# Replacing residues in a nanobody against a BrnT family toxin

The target is a bacterial BrnT family toxin: MDFEWDADKAARNLRKHGVAFEDAARVFLDSGRIESYDGRSDYGEDRWATIGQVYATVLYVVYTVRHEDTTRIISARKALHHEQTQYREANA

The starting nanobody, numbered sequentially rather than by an antibody scheme: EVQLVESGGGLVQAGGFLRLSCELRGSTFSTANIAWFRQAPGKEREFVAGMGKQPSYSEFVKGRFTISRDNAKSTVYLQMSSLKPEDTAIYFCARPRPGSPTFGRNTMEYWGRGTQVTVSS

Predicted complex (target, then binder):
């Protein structure tokens, strides 16, 4: 699976949320992750969110799936308390 | 070897109900993620609902459609209620490549042949 992102957005996200997009991409290795529909862009591109564990941290990662099976990461942050609870309950 | 077999489509009046079924054959079902997409004439396939660890729904169907899983029958169901003419489409079930985003149209490794749903006004 290939990943891409806007470099400026990745730098902003790291500064703002402390999450590097390279690490956020690892969320897809978590077989216990939960995914949801996040909305549709002005160009009709579906956005998805996933709650999953990377190392010891549960993350909330927003992404799109591009043509040719490339996943574009839009934003990533540590999961909020209720999102962490949702993750744990889905994996209990 | 892996097959997805849809059933349950048909003609129904607006406000009506249908239940679609998607049976997974030739693979381990209990860990499989399954999604429903639909395609109206002249449009791209769009996400409807998906079943991974938890259900997820597009905004177009939230509150009207319910997705569920029966591991004993290796089947995912899409219960459709309060149907509208805008729901008219061919409905496909699909399974993503392992480790891929669960519900992305372009991450699907296997597609069913589709089942027609027609909602008359």
């Amino acid at each position: 699976m290939d990943f891409e992102w806007d470099a400026d957005k990745a730098a902003r996200n790291l500064r703002k949320h402390g999450v590097a997009f390279e690490d956020a991409a690892r969320v897809f290795l978590d077989s216990g992750r939960i995914e949801s529909y996040d909305g549709r862009s002005d160009y009709g591109e579906d956005r998805w969110a996933t709650i999953g564990q990377v190392y010891a941290t549960v993350l909330y990662v927003v992404y799109t799936v591009r043509h040719e099976d490339t996943t574009r990461i839009i934003s990533a942050r540590k999961a909020l308390h209720h999102e962490q609870t949702q993750y744990r309950e889905a994996n209990a | 070897e892996v097959q997805l077999v849809e059933s349950g489509g048909g003609l129904v009046q607006a406000g009506g109900f249908l239940r679609l079924s998607c049976e997974l054959r030739g693979s381990t079902f209990s860990t499989a993620n399954i999604a429903w997409f639909r395609q109206a004439p002249g449009k791209e396939r769009e996400f409807v609902a998906g079943m991974g660890k938890q259900p997820s729904y597009s905004e177009f169907v939230k509150g009207r459609f319910t997705i569920s899983r029966d591991n004993a029958k290796s089947t995912v169901y899409l219960q459709m209620s309060s149907l509208k003419p805008e729901d008219t489409a061919i409905y496909f079930c699909a399974r993503p490549r392992p480790g891929s985003p669960t519900f992305g149209r372009n991450t699907m490794e296997y597609w069913g042949r589709g089942t027609q749903v027609t909602v008359s006004s």

Every structure and outcome here is a computed prediction, untested by experiment.

## Round 1: S56->E, S100->N, G104->N

Q: The starting binder has no reliable pose, so the contacts of its S56 (CDR2), S100 and G104 (CDR3) are unknown. How do S56->E, S100->N and G104->N alter the interaction?

A: The predicted interaction is diminished, and the starting design stays. The variant also lacks a reliable pose, so no contacts explain the decline.

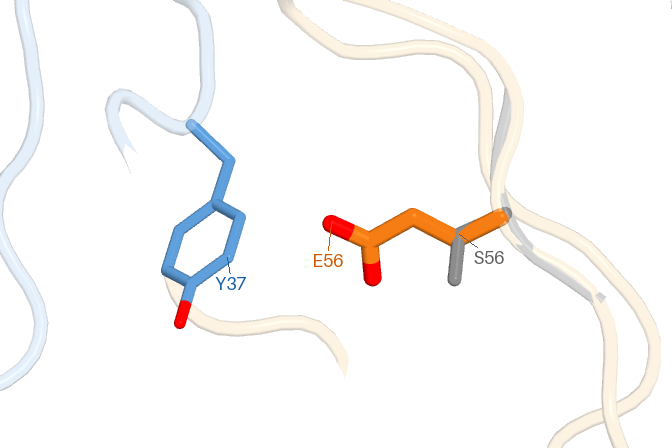
S56->E near target Y37, with the old binder laid onto the new pose, the old side chain gray, the new one orange and the target blue. The close-ups each come from a single predicted structure, whose polar contacts are dashed; the text counts only contacts that most of the models share.

## Round 2: S56->T, N106->L

Q: Binder S56 and N106 (CDR3) have no known partners. Would ordering S56->T with N106->L give me a better binder?

A: Yes, a far better one is predicted, and both replacements are kept. T56 rests on target S36 and hydrogen-bonds to the backbone of target Y37, while L106 lies against target H67. Threonine suits extended strands and leucine can cover a histidine ring, so either or both may help seat the binder.

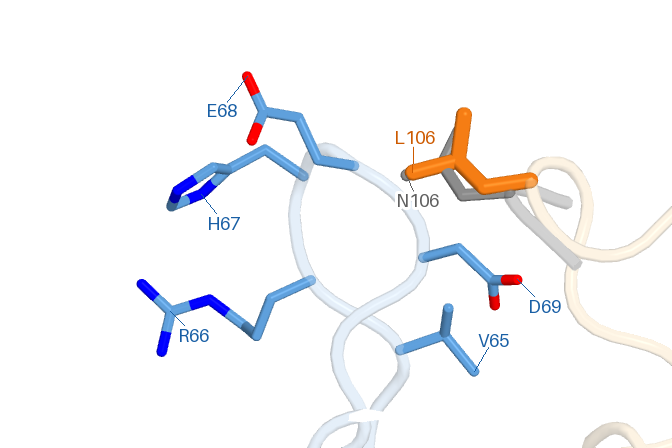
N106->L beside the target stretch from V65 to D69.

## Round 3: P101->K, F103->L, T107->R

Q: In CDR3, P101 touches target M1, F28, Y63, V65 and T71, F103 touches target E35 and W48, and T107 touches target V65. Following P101->K, F103->L and T107->R, how does the binder compare with the best design so far?

A: It is predicted to bind better, and all three replacements carry forward. K101 lies against target R33, and L103 keeps the phenylalanine's partners. R107 packs against target V65 and D69, forms a salt bridge with that aspartate, and hydrogen-bonds to the target backbone at R66 and T70. Binder K53 also gains a hydrogen bond to the backbone of target A90. Arginine's reach and charge plausibly help, though its effect is not isolated.

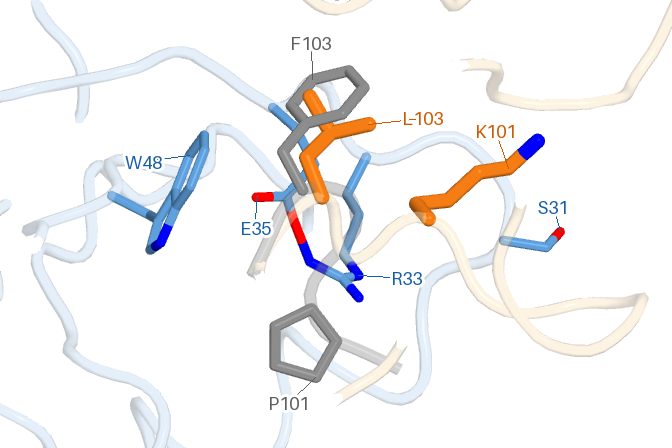
P101->K and F103->L near target S31, R33, E35 and W48, with the old binder laid onto the new pose.

## Round 4: A32->Y, G104->P

Q: Binder A32 (CDR1) has no lasting target contact, and G104 grazes target W48 and V65. How do A32->Y and G104->P alter the interaction?

A: The modelled interaction is greatly diminished, so neither is kept. Neither new residue holds a contact, the pose moves, and hydrogen bonds from binder T102 to target R33 and from binder R107 to the target's R66 backbone disappear. Proline may restrict a loop that needs glycine's freedom.

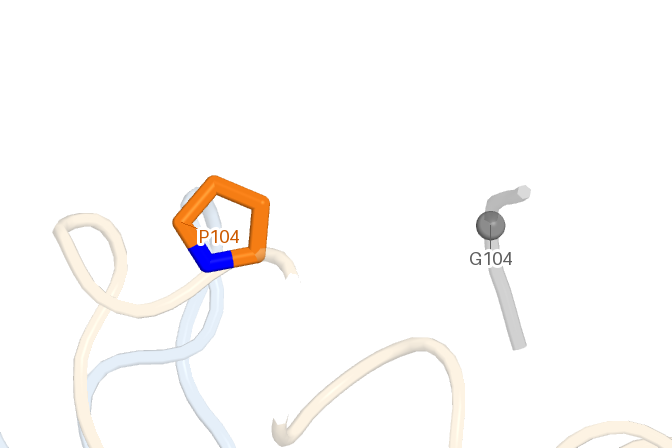
G104->P, with the old binder laid onto the new pose and no target residue near enough to draw.

## Round 5: N33->Y, T102->R

Q: Binder N33 (CDR1) brushes target E35, and T102 (CDR3) hydrogen-bonds to target R33. Would ordering N33->Y with T102->R give me a better binder?

A: No, a far worse one is predicted, and both are dropped. The variant cannot be placed reliably. Arginine might repel target R33, or either larger side chain might crowd the interface.

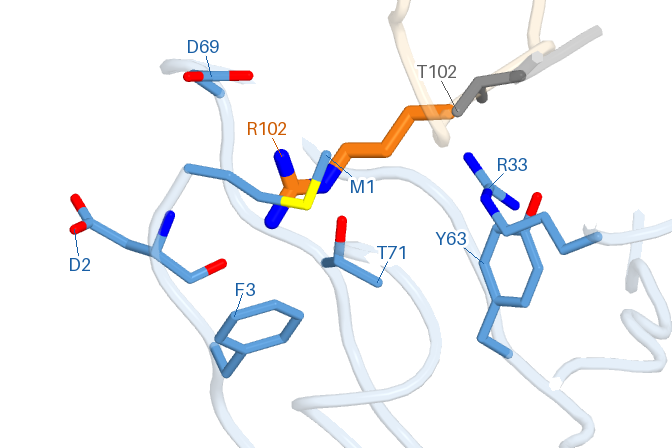
T102->R laid onto the earlier pose, near target R33, Y63, D69 and T71.

## Round 6: F29->S, N33->T, Q54->I

Q: Binder F29 (CDR1) has no lasting contact, N33 brushes target E35, and Q54 (CDR2) touches and hydrogen-bonds to target Q86. Following F29->S, N33->T and Q54->I, how does the binder compare with the best design so far?

A: It is predicted to bind better, and all three are kept. S29 and T33 hold no contacts, while I54 skims target I34, E35, Q86 and A90. Binder K53 settles against target G32 and I34, and binder S58 against target Y37, although binder K53 and T102 lose their hydrogen bonds to target A90 and R33. Better packing around CDR2 may outweigh those losses, but no single replacement can be credited.

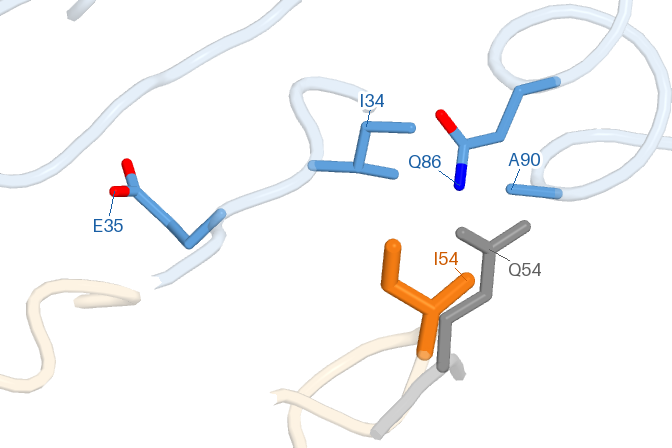
Q54->I among target I34, E35, Q86 and A90.

## Round 7: L106->F, R107->S

Q: Binder L106 lies against target R66 and H67, while R107 engages target V65, D69 and the nearby backbone. How do L106->F and R107->S alter the interaction?

A: The predicted interaction is greatly diminished, and both are discarded. F106 covers target V65, R66 and H67, but S107 offers only a hydrogen bond to target D69. Losing arginine's salt bridge and backbone bonds probably costs more than the ring adds.

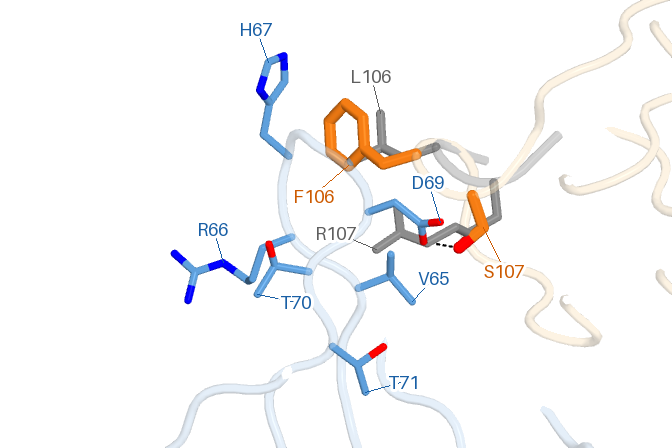
L106->F and R107->S near target V65, R66, H67 and D69.

## Round 8: I54->V, L103->V

Q: Binder I54 skims target I34, E35, Q86 and A90, and L103 rests on target E35 and W48. Would ordering I54->V with L103->V give me a better binder?

A: No, the prediction is far worse, so neither is kept. V54 no longer reaches target Q86, and V103 keeps only target W48. The salt bridges from binder E46 to target R40 and from binder R97 to target D69 also go. Valine may be too short at one or both positions.

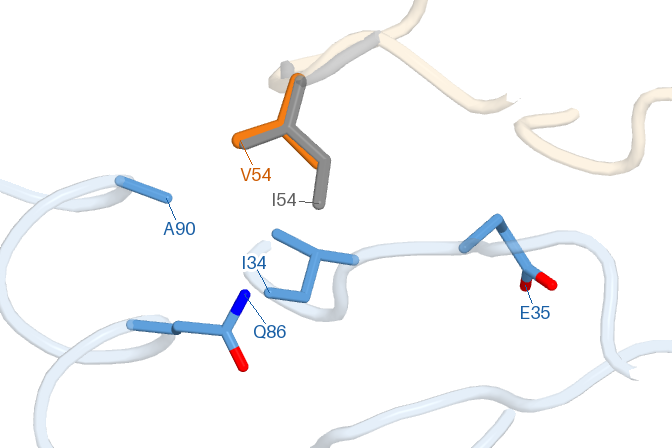
I54->V among target I34, E35, Q86 and A90.

## Round 9: K101->E, L106->Y

Q: Binder K101 touches target S31 and R33 and hydrogen-bonds to that serine's backbone, while L106 touches target R66 and H67. Following K101->E and L106->Y, how does the binder compare with the best design so far?

A: It is predicted to bind worse, and both are dropped. Y106 covers target V65 to H67 and hydrogen-bonds to the histidine, but E101 only grazes target R33 and E35. Glutamate cannot donate lysine's hydrogen bond and may be repelled by target E35.

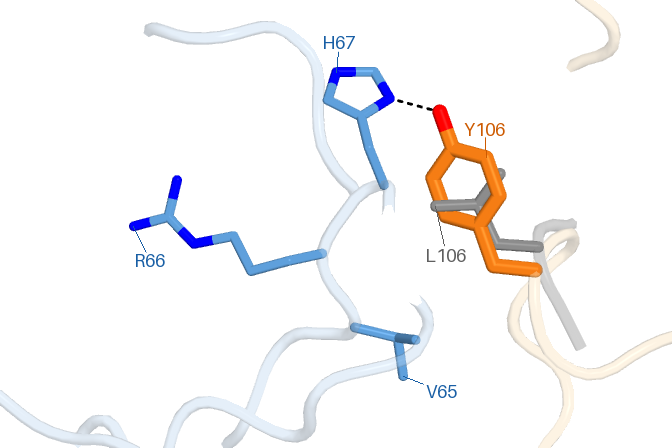
L106->Y beside target V65, R66 and H67.

## Round 10: T102->S, L106->G, R107->A

Q: Binder T102 now grazes target R33, Y63 and V65, L106 touches target R66 and H67, and R107 pairs with target D69. How do T102->S, L106->G and R107->A alter the interaction?

A: The computed interaction is diminished, so none is kept. S102 hydrogen-bonds to target R33, G106 makes a backbone-to-backbone hydrogen bond with target D69, and A107 only brushes target V65 and D69. The new bonds may partly offset the loss of the leucine and arginine side chains.

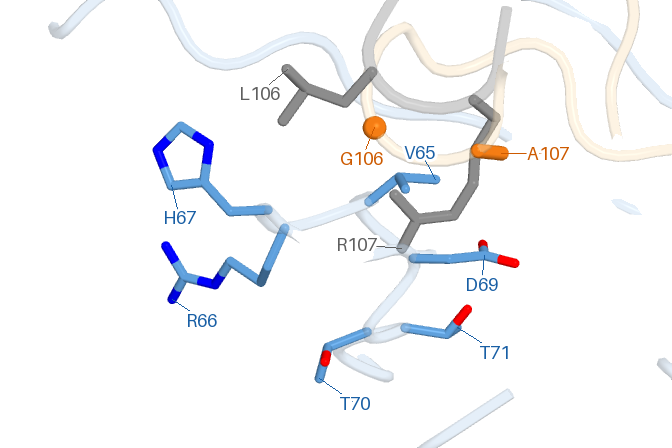
L106->G and R107->A near target V65, R66, H67 and D69.

## Round 11: K101->H, L103->A

Q: Binder K101 meets target S31 and R33, and L103 meets target E35 and W48. Would ordering K101->H with L103->A give me a better binder?

A: No, a far worse one is expected, and both are discarded. No dependable pose emerges. Histidine lacks lysine's reach and alanine offers little surface to target W48, which may leave CDR3 poorly anchored.

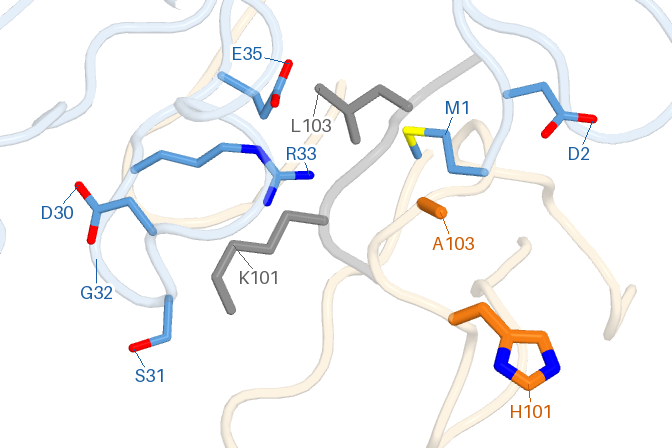
K101->H and L103->A laid onto the earlier pose, near target S31, R33 and E35.

## Round 12: I54->K, L103->Y, L106->T

Q: Binder I54 skims the target around I34 and A90, L103 touches target E35 and W48, and L106 touches target R66 and H67. Following I54->K, L103->Y and L106->T, how does the binder compare with the best design so far?

A: It is predicted to bind far worse, and none carries forward. Its position on the target is uncertain. Swapping three aliphatic side chains for more polar ones may spoil the packing.

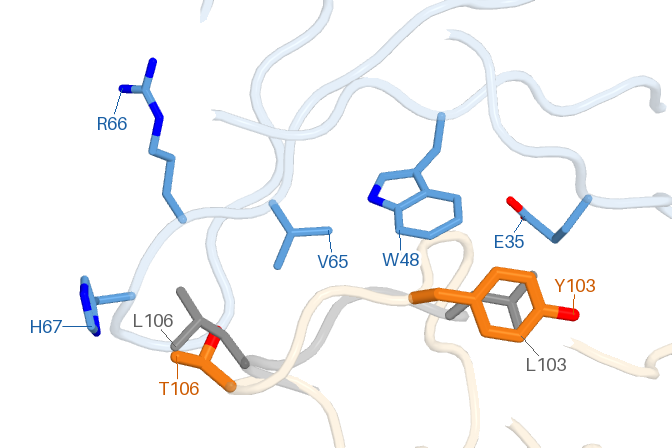
L103->Y and L106->T laid onto the earlier pose, near target E35, W48, R66 and H67.

## Round 13: T102->I, G104->I

Q: Binder T102 lightly touches target R33, Y63 and V65, and G104 grazes target W48 and V65. How do T102->I and G104->I alter the interaction?

A: The predicted interaction is greatly diminished, so both are dropped. I102 packs against target M1 and Y63, and I104 against target W48, Y63, T64 and V65. However, binder E46 and R97 lose their salt bridges, and binder S58 leaves target Y37. The added bulk may pry other parts of the interface apart.

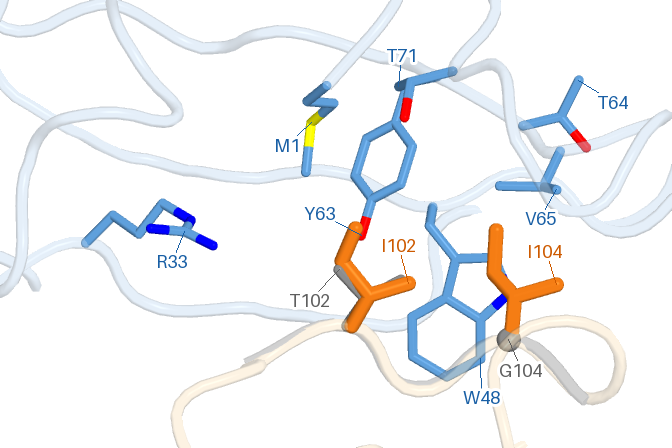
T102->I and G104->I near target M1, W48, Y63, T64 and V65.

## Round 14: S58->M, E59->L

Q: In CDR2, S58 rests on target Y37, which binder E59 also brushes. Would ordering S58->M with E59->L give me a better binder?

A: No, a far worse one is predicted, and neither is kept. There is no trustworthy pose to explain why. Methionine may be too large here, or losing glutamate's charge near target R40 may matter.

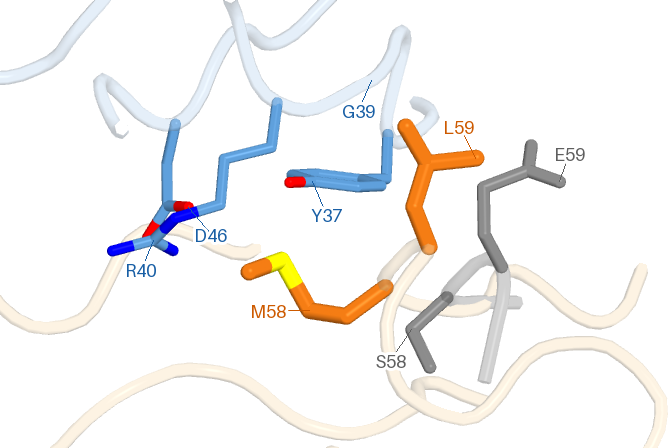
S58->M and E59->L near target Y37, G39, R40 and D46.

## Round 15: K53->F, T56->N, S58->W

Q: In CDR2, K53 touches target G32, I34 and A90, T56 holds target S36 and the Y37 backbone, and S58 touches target Y37. Following K53->F, T56->N and S58->W, how does the binder compare with the best design so far?

A: Its modelled binding is far worse, and all three are discarded. N56 preserves the backbone hydrogen bond, but F53 lies on target E89 and A90, and W58 on target R40. Binder R97 loses its salt bridge, and binder K101 and L106 lose some packing. The large rings may displace the binder enough to disturb CDR3.

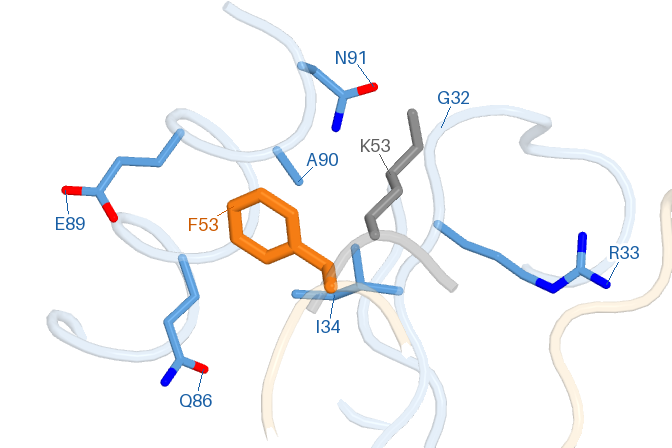
K53->F among target G32, I34, E89 and A90.

## Round 16: L103->W, L106->D, R107->Q

Q: Binder L103 touches target E35 and W48, L106 touches target R66 and H67, and R107 pairs with target D69. How do L103->W, L106->D and R107->Q alter the interaction?

A: The predicted interaction is greatly diminished, so none is kept. The variant has no reliable pose. Adding an acid and removing a positive charge beside target D69 is probably unfavorable, and tryptophan may not fit.

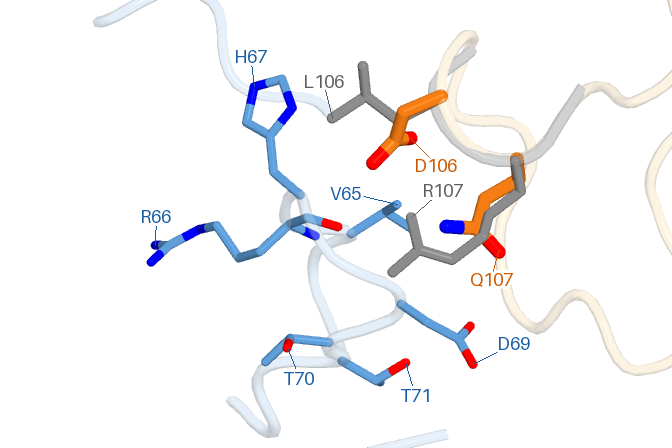
L106->D and R107->Q laid onto the earlier pose, near target R66, H67 and D69.

## Round 17: I54->A, R97->H, K101->T

Q: Binder I54 skims the target around I34 and A90, R97 (CDR3) forms a salt bridge with target D69, and K101 meets target S31 and R33. Would ordering I54->A, R97->H and K101->T give me a better binder?

A: No, a far worse one is expected, and all are dropped. It cannot be placed with confidence. Histidine and threonine probably lack the length and positive charge that sustain the old contacts.

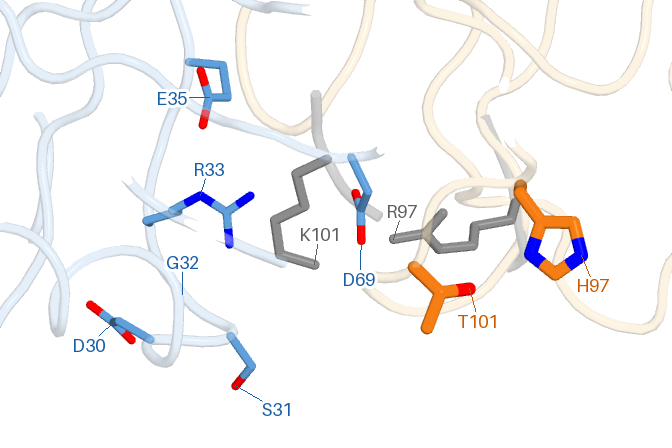
R97->H and K101->T laid onto the earlier pose, near target S31, R33 and D69.

## Round 18: K53->G, K101->R, L103->I

Q: Binder K53 touches target G32, I34 and A90, K101 meets target S31 and R33, and L103 meets target E35 and W48. Following K53->G, K101->R and L103->I, how does the binder compare with the best design so far?

A: It is predicted to bind far worse, and none is kept. G53 only grazes target I34 and A90, R101 hydrogen-bonds to the target's R33 backbone, and I103 touches target E35, S36 and W48. Binder G52 gains a backbone hydrogen bond with target E35, but binder L106 leaves target R66 and H67. Lost packing at binder positions 53 and 106 may outweigh the gains.

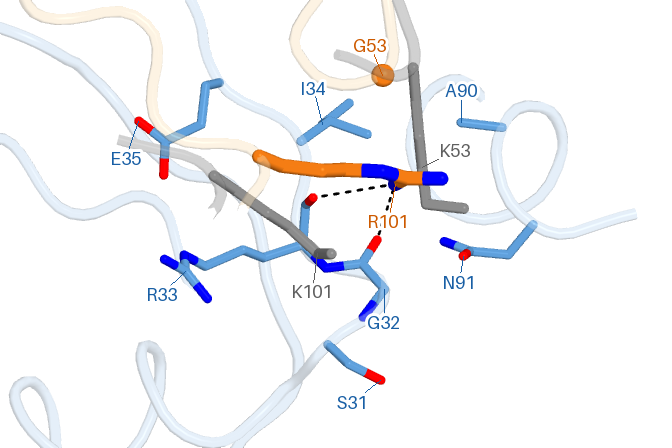
K53->G and K101->R near target S31, R33, I34 and A90.

## The final design

The best design overall comes from round 6 and is predicted to bind far better than the start, with a confidently modelled interface. It carries F29->S, N33->T, Q54->I, S56->T, P101->K, F103->L, N106->L and T107->R.

Its sequence: EVQLVESGGGLVQAGGFLRLSCELRGSTSSTATIAWFRQAPGKEREFVAGMGKIPTYSEFVKGRFTISRDNAKSTVYLQMSSLKPEDTAIYFCARPRPGSKTLGRLRMEYWGRGTQVTVSS

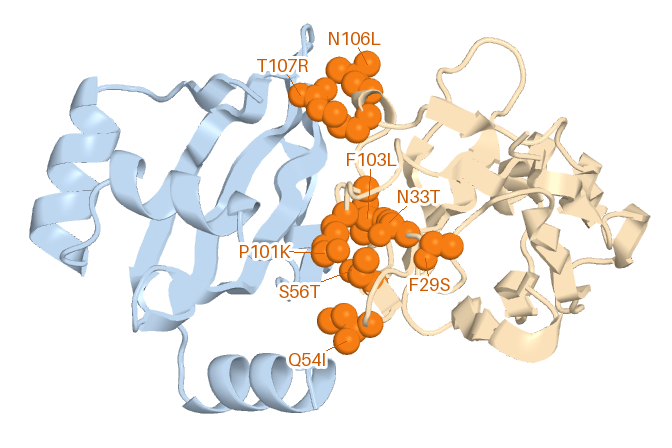
The whole final complex, with the target pale blue, the binder pale orange and side chains that differ from the start as orange spheres.

## What this target wants from a binder

In CDR3, the predictions favor long, positive side chains: arginines at 97 and 107 for target D69, with the latter also reaching the nearby backbone, and lysine at 101 for target S31 and R33. They favor leucine at 103 against target E35 and W48, and at 106 against target R66 and H67, with a flexible glycine at 104.

In CDR2, they favor lysine at 53 along target G32, I34 and A90, isoleucine at 54, threonine at 56 to hydrogen-bond to the backbone of target Y37, and a small residue at 58. The binder's framework contributes too, with E46 pairing with target R40 and F47 lying on target Y37 and W48.

The predictions disfavor bulk at binder positions 58, 102 and 104, loss of positive charge at 97, 101 or 107, and departures from either leucine. Every round combines replacements, so these preferences are inferences. Avoid buying new local contacts at the cost of salt bridges and packing elsewhere.